# A nanobody against a Malassezia protein

The surface this nanobody covers spans helices rich in hydrophobic side chains, a neighboring strand and the loops around it. It belongs to a ribosomal protein/NADH dehydrogenase domain-containing protein from Malassezia.

Target sequence: MARGARHAATVRAAIAALQADAPAHHMPALTQLVFHVPHKLDNPRLWDLMRRQLPKVVYANPQVDVQVAPTQPNEATSVRVHFANMPERTIVLGDKPASEILRELRTMGRFAHEQR

Starting nanobody: QVQLQESGGGLVQAGGSLRLSCAASGSTLRLRTMGWYRQAPGKEREFVAGIDAFGDTDYADSVKGRFTISRDNAKNTVYLQMNSLKPEDTAVYYCAVARKYLGGIVLILRSGYNYWGQGTQVTVSS

Numbering is sequential along each chain and follows no antibody scheme. All structures and binding outcomes here come from a computer model, not from measurement. Each trial changes the binder's recognition loops (CDRs) and is compared with the reference, the best design so far.

## CDR3 and its neighbors

What happens with two conservative changes in CDR3, K100R+V106I?

Prediction: The pair is computed to be favorable and is carried forward. Binder Lys100 hydrogen-bonds to the backbone of target Pro62; arginine still rests against that proline but bonds to the target's Val58 backbone. Binder Arg32 also gains a bond to the target's Val66 backbone. Position 106 has no lasting contact before or after, so arginine's reach is a plausible cause, though neither change is tested alone.

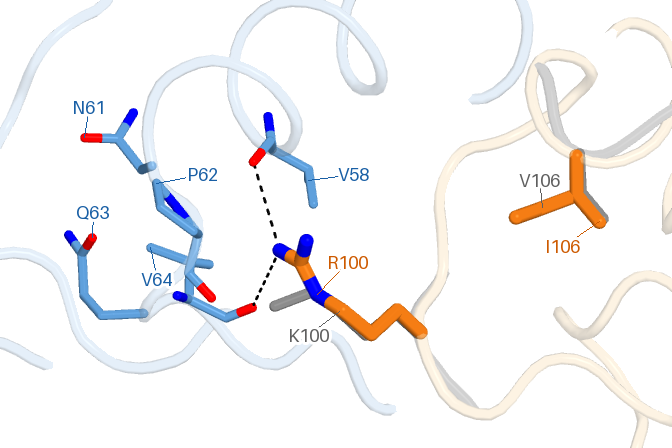
K100R+V106I near target Val58, Asn61 and Pro62, with old side chains gray, new ones orange and target residues blue. Here and below, any dashes link polar atoms that lie close in one sampled model; the text goes by what most predictions agree on, which may be fewer bonds.

What if two CDR3 arginines give way to shorter polar residues, in R100D+R110N?

Prediction: This is computed to be strongly unfavorable. In the reference, Arg100 bonds to the target's backbone and Arg110 leans on target His7, but the variant cannot be placed reliably. Aspartate cannot donate arginine's hydrogen bonds, which may be part of the cost.

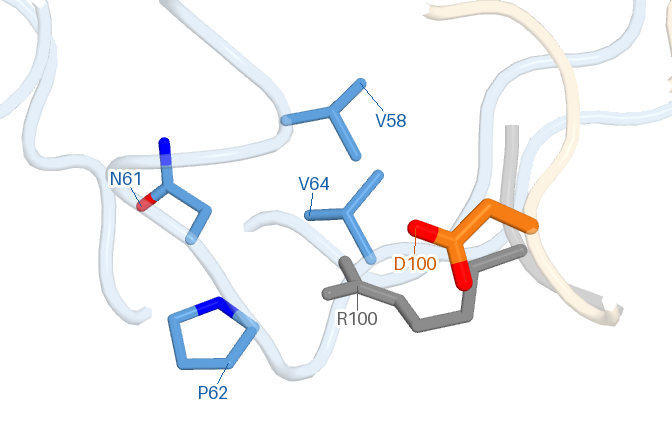
R100D laid onto the reference pose, beside target Val58, Asn61, Pro62 and Val64.

How does CDR3 respond to the look-alike substitutions Y101F+R110K?

Prediction: Together they are computed to be unfavorable. Binder Phe101 stays against target Met50, Leu54 and Pro55 but loses Val66 and, lacking a hydroxyl, the bond to the Met50 backbone. Binder Lys110 lets go of target His7. Either change could be responsible.

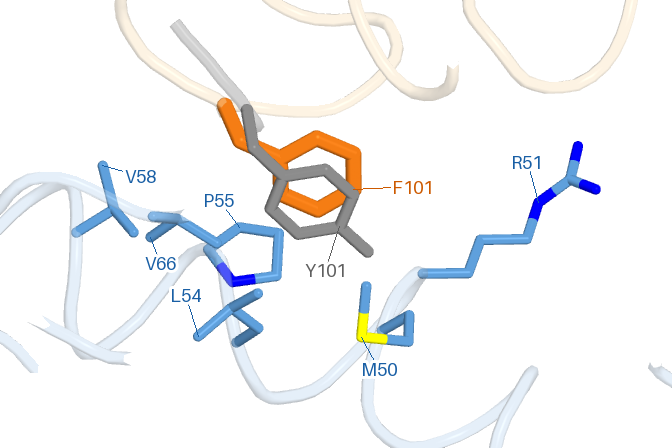
Y101F among target Met50, Leu54, Pro55 and Val66.

What does R30I+Y101S, spanning CDR1 and CDR3, do?

Prediction: The effect is computed to be very unfavorable. Binder Ile30 still meets target His39 and Val68 but gives up arginine's bonds to the Pro38 and His39 backbone. Binder Ser101 only grazes target Val66, abandoning the hydrophobic patch that tyrosine covers. The nanobody resettles, and new contacts, including a salt bridge from its Arg99 to target Asp65, apparently fail to compensate.

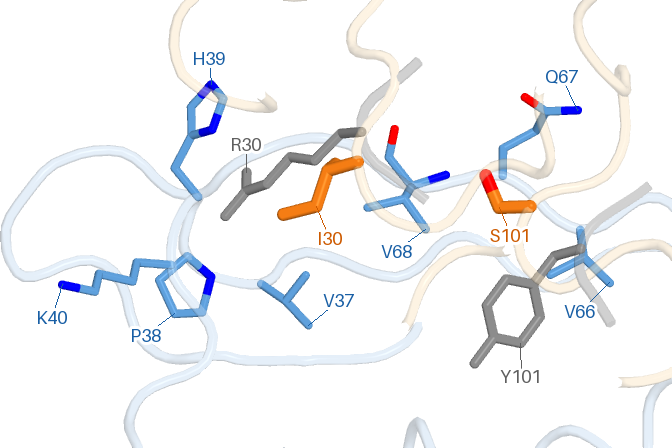
R30I+Y101S near target Pro38, His39, Val66 and Val68.

Suppose a ring leaves CDR2 and another enters CDR3: how does F54V+L102Y fare?

Prediction: The exchange is computed to be highly unfavorable, with no dependable binding arrangement. In the reference, Phe54 lies against target Trp47, Met50 and Arg51, and Leu102 against target Val58 and Tyr59. Valine may be too small for the first site, or tyrosine too bulky for the second.

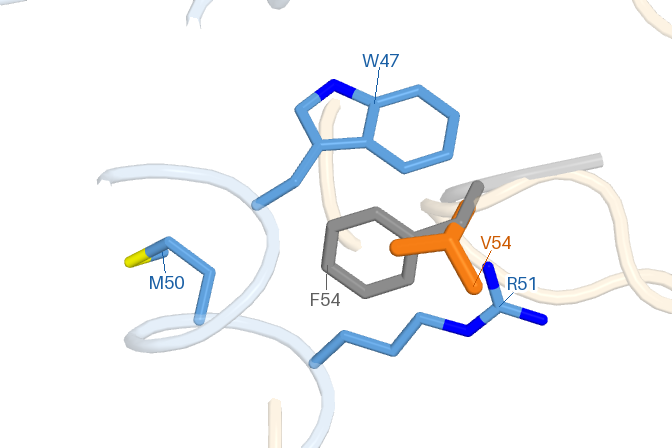
F54V superimposed on the reference pose, with target Trp47, Met50 and Arg51.

What about a longer acid in CDR2 and a new charge in CDR3, D56E+Y101R?

Prediction: This combination is computed to be strongly unfavorable, and its placement is uncertain. Glutamate could in principle keep binder Asp56's salt bridge to target Arg51. Suspicion therefore falls more on binder Arg101, which would bring a charge to the target's nonpolar Met50, Leu54 and Val66.

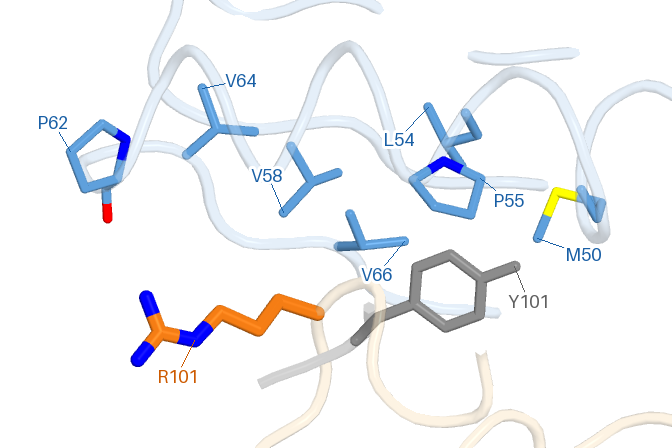
Y101R laid onto the reference pose, among target Met50, Leu54, Val58 and Val66.

What follows from removing one carbon in CDR3, with L102V?

Prediction: This single change is computed to be unfavorable by a wide margin. Binder Leu102 reaches target Val58 and Tyr59, whereas valine merely brushes Val58. Contacts also rearrange along the target's first helix, and binder Arg32 loses its backbone bond. Hydrophobicity alone seems insufficient here; leucine's length and shape appear to matter.

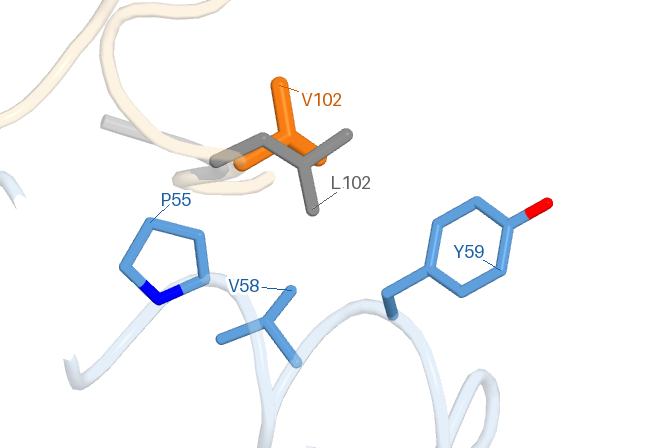
L102V beside target Pro55, Val58 and Tyr59.

And if the aromatic ring moves one place along CDR3, through Y101S+L102F?

Prediction: The move is computed to be very unfavorable, and no trustworthy complex emerges. A ring at binder position 102, which faces target Val58 and Tyr59, probably cannot replace the tyrosine's packing and hydrogen bond at target Met50.

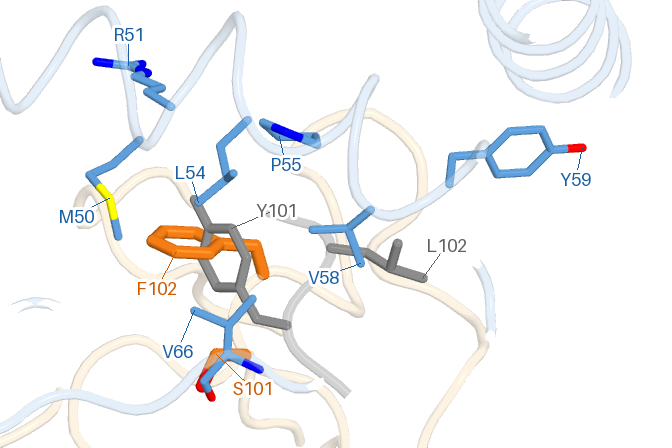
Y101S+L102F overlaid on the reference pose, near target Met50, Leu54, Val58 and Tyr59.

What do prolines do in CDR1 and CDR2, as L31P+F54P?

Prediction: They are computed to be highly unfavorable, leaving the binder's position unresolved. In the reference, binder Leu31 touches target Met50 and Val68, while binder Phe54 covers the helix around target Trp47. Proline offers less surface and restricts the backbone, so both packing and loop shape may suffer.

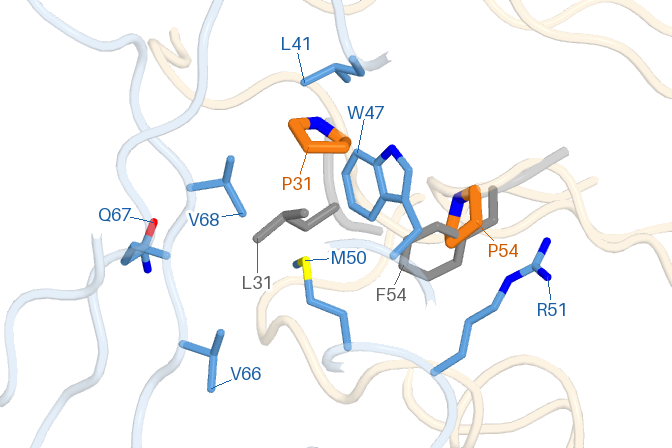
L31P+F54P with target Trp47, Met50, Arg51 and Val68.

What is the effect of Y101G by itself?

Prediction: Removing this CDR3 side chain is computed to be strongly unfavorable, and the variant finds no convincing fit. Glycine has nothing to set against target Met50, Leu54, Pro55 and Val66, and it may loosen the loop. This trial isolates the importance of binder Tyr101, consistent with the paired changes at that position.

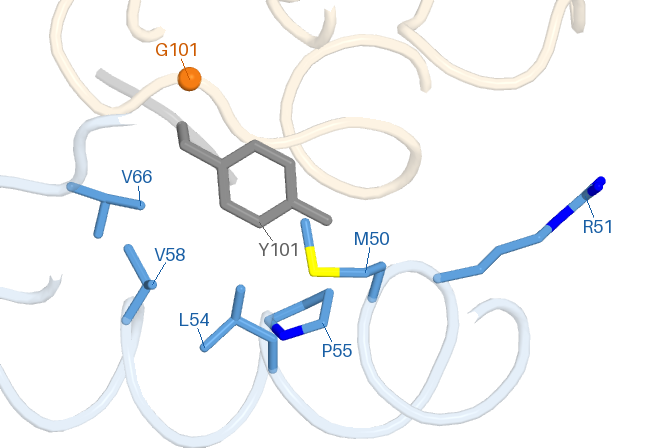
Y101G among target Met50, Leu54, Pro55 and Val66.

## CDR1, CDR2 and the target's strand

How does replacing two CDR1 arginines, R30Y+R32I, turn out?

Prediction: It is computed to be about neutral, so the reference stands. Binder Tyr30 keeps the bonds to the target's Pro38 and His39 backbone and extends to its Ala69 and Pro70. Binder Ile32 loses the bond to target Val66, although the backbone of binder Tyr101 picks one up there as the nanobody moves. Gains and losses may cancel.

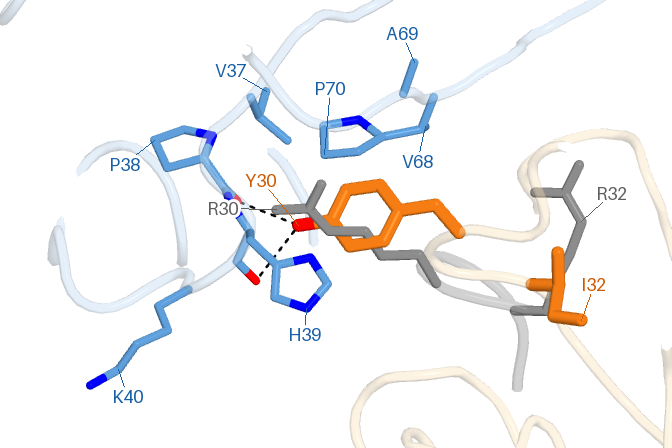
R30Y+R32I near target Pro38, His39, Val68 and Pro70.

What comes of enlarging a CDR2 alanine, with A53F?

Prediction: The change is computed to be strongly favorable and joins the reference. Direct contacts do not explain this: neither alanine nor phenylalanine touches the target consistently, and binder Tyr101 even loses its packing against target Met50. The ring might steady CDR2, but that is conjecture.

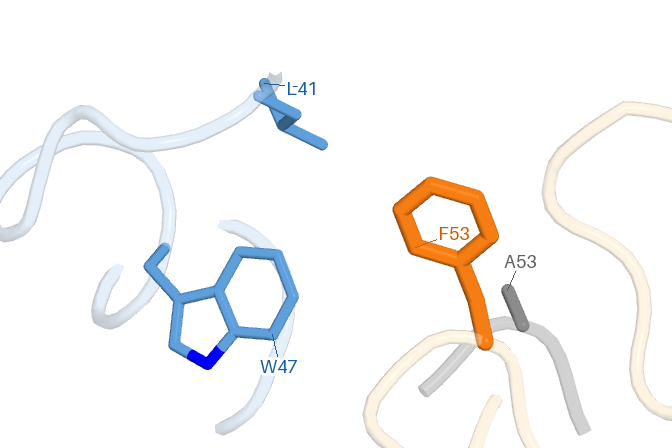
A53F with target Leu41 and Trp47.

On this new reference, how do two more aromatics, R30Y+R100F, perform?

Prediction: The result is computed to be very unfavorable. Binder Tyr30 adds target His39, Ala69 and Pro70 to the existing Val68 contact. Binder Phe100, however, only skims target Pro62 and forfeits arginine's bonds to the Val58 and Asn61 backbone. Since R30Y also appears in a neutral pair, R100F is the likelier cause.

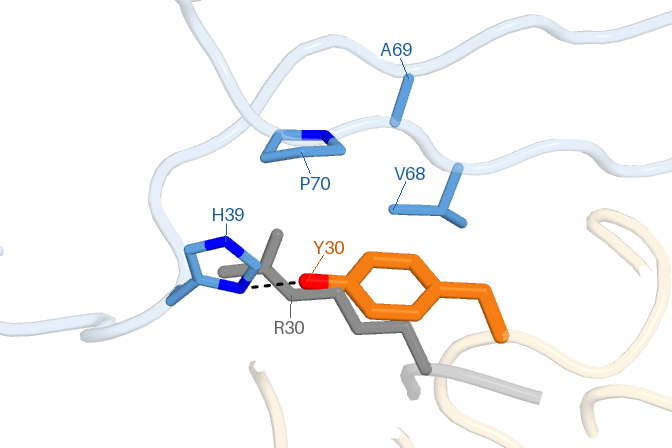
R30Y beside target His39, Val68, Ala69 and Pro70.

What about a leucine in CDR1 and a larger ring in CDR2, R32L+F53W?

Prediction: This pair is computed to be highly unfavorable. Binder Trp53 does reach target Leu41 and Val68, but binder Leu32 loses arginine's salt bridge to target Asp65 and its bond to the target's Val66 backbone. The nanobody also repositions. Lost polar contacts or tryptophan's bulk could account for the outcome.

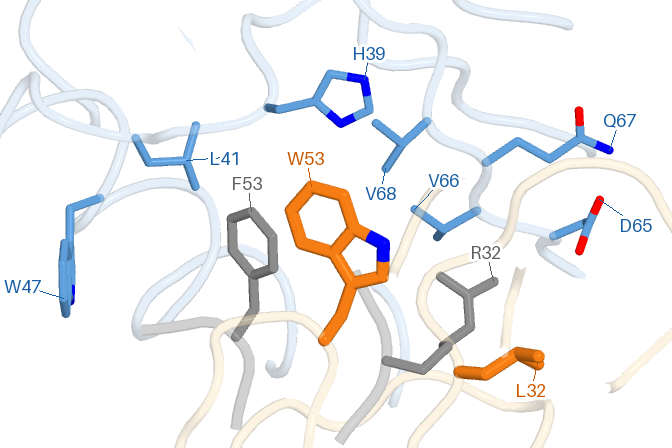
R32L+F53W near target Leu41, Asp65, Val66 and Val68.

## The CDR3 tip and the CDR1 flank

How does the CDR3 tip take I105R+L109P?

Prediction: These changes are computed to be strongly unfavorable, with no reliable docking geometry. In the reference, Ile105 nestles against target Leu18, Pro55 and Tyr59, and Leu109 against target Ile15. A charge probably suits this greasy surface poorly, and proline may distort the loop.

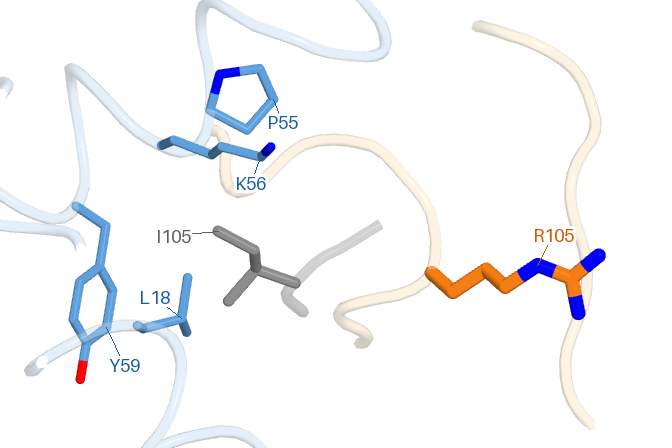
I105R placed on the reference pose, with target Leu18, Pro55, Lys56 and Tyr59.

What happens when hydrophobic residues are reshaped in CDR1 and CDR3, by L31F+I108L?

Prediction: The variant is computed to be favorable and becomes the reference. Where binder Leu31 meets only target Val68, phenylalanine also covers Val37, His39, Ala69 and Pro70. Binder Leu108 settles on target Val11, replacing isoleucine's glancing contacts. As the nanobody adjusts, its Arg99 takes over the salt bridge to target Asp65 from its Arg32. Fuller packing is a reasonable explanation, though the credit cannot be divided.

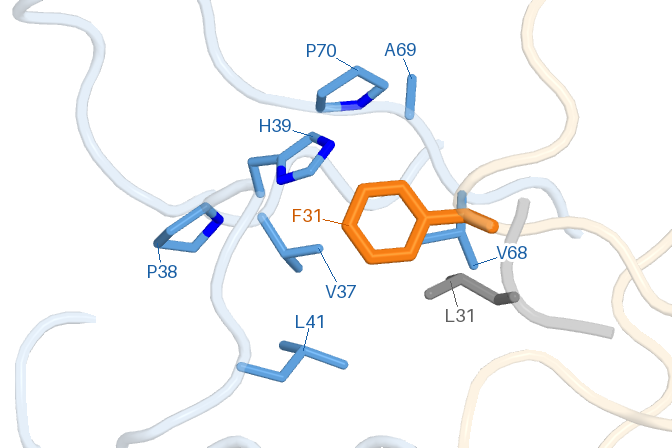
L31F among target Val37, His39, Val68, Ala69 and Pro70.

What if a CDR3 glycine acquires a side chain, in G104T?

Prediction: The change is computed to be roughly neutral and is not kept. Binder Gly104 lightly touches target Arg51 and Pro55, while threonine makes no persistent contact. The binder reseats, its Leu102 gaining target Val58 and Tyr59 as its Phe31 loses target Val37, His39 and Ala69, perhaps an even trade.

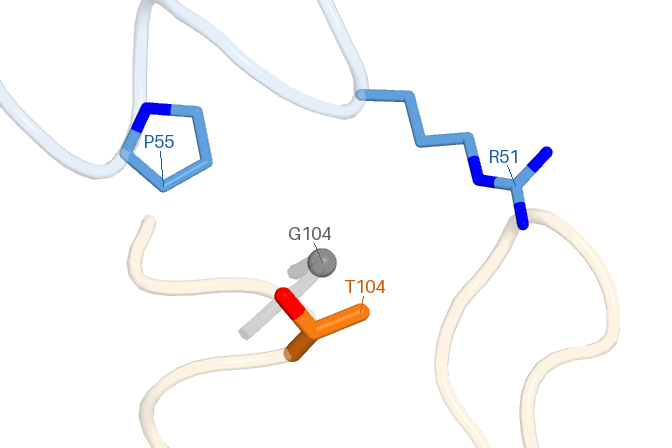
G104T near target Arg51 and Pro55.

## The whole interface

The best design carries L31F+A53F+K100R+V106I+I108L and is computed to be far more favorable than the start.

Final nanobody: QVQLQESGGGLVQAGGSLRLSCAASGSTLRFRTMGWYRQAPGKEREFVAGIDFFGDTDYADSVKGRFTISRDNAKNTVYLQMNSLKPEDTAVYYCAVARRYLGGIILLLRSGYNYWGQGTQVTVSS

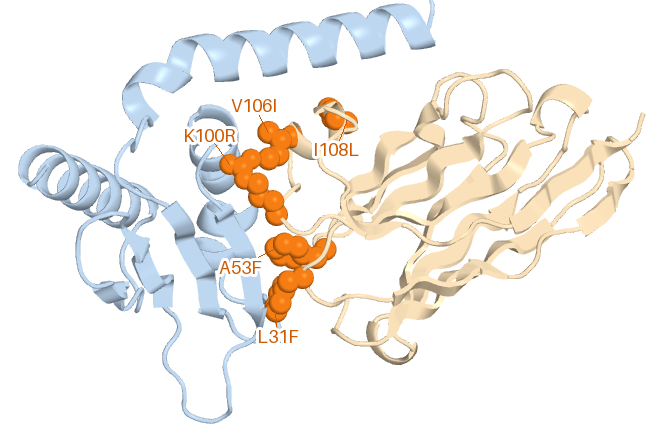
The final complex, with the target pale blue, the binder pale orange and side chains that differ from the start as orange spheres.

The predictions favor a hydrophobic interface secured by hydrogen bonds to the target's backbone. At its center, binder Tyr101 supplies a ring for the patch around target Leu54 and a hydroxyl for the target's Met50 backbone. Next door, binder Arg100 bonds to the backbone of target Val58, Asn61 and Val64.

Phenylalanines are favored at binder positions 31, 53 and 54. In the final model, Phe31 covers the target around His39 and Val68, Phe53 now meets target Leu41 and Val68, and Phe54 lies on the helix bearing target Trp47. Aliphatic side chains at binder positions 105, 106, 108 and 109 suit the target's helices, while binder Asp56 and Arg99 pair with target Arg51 and Asp65, respectively.

The predictions argue against stripping the side chain from binder Tyr101 or shortening binder Leu102 to valine, even though that leucine's contacts vary between models. With less certainty, because the changes come in pairs, they also discourage losing the hydrogen-bond donor at position 100, putting charges on hydrophobic patches and introducing proline into the contacting loops.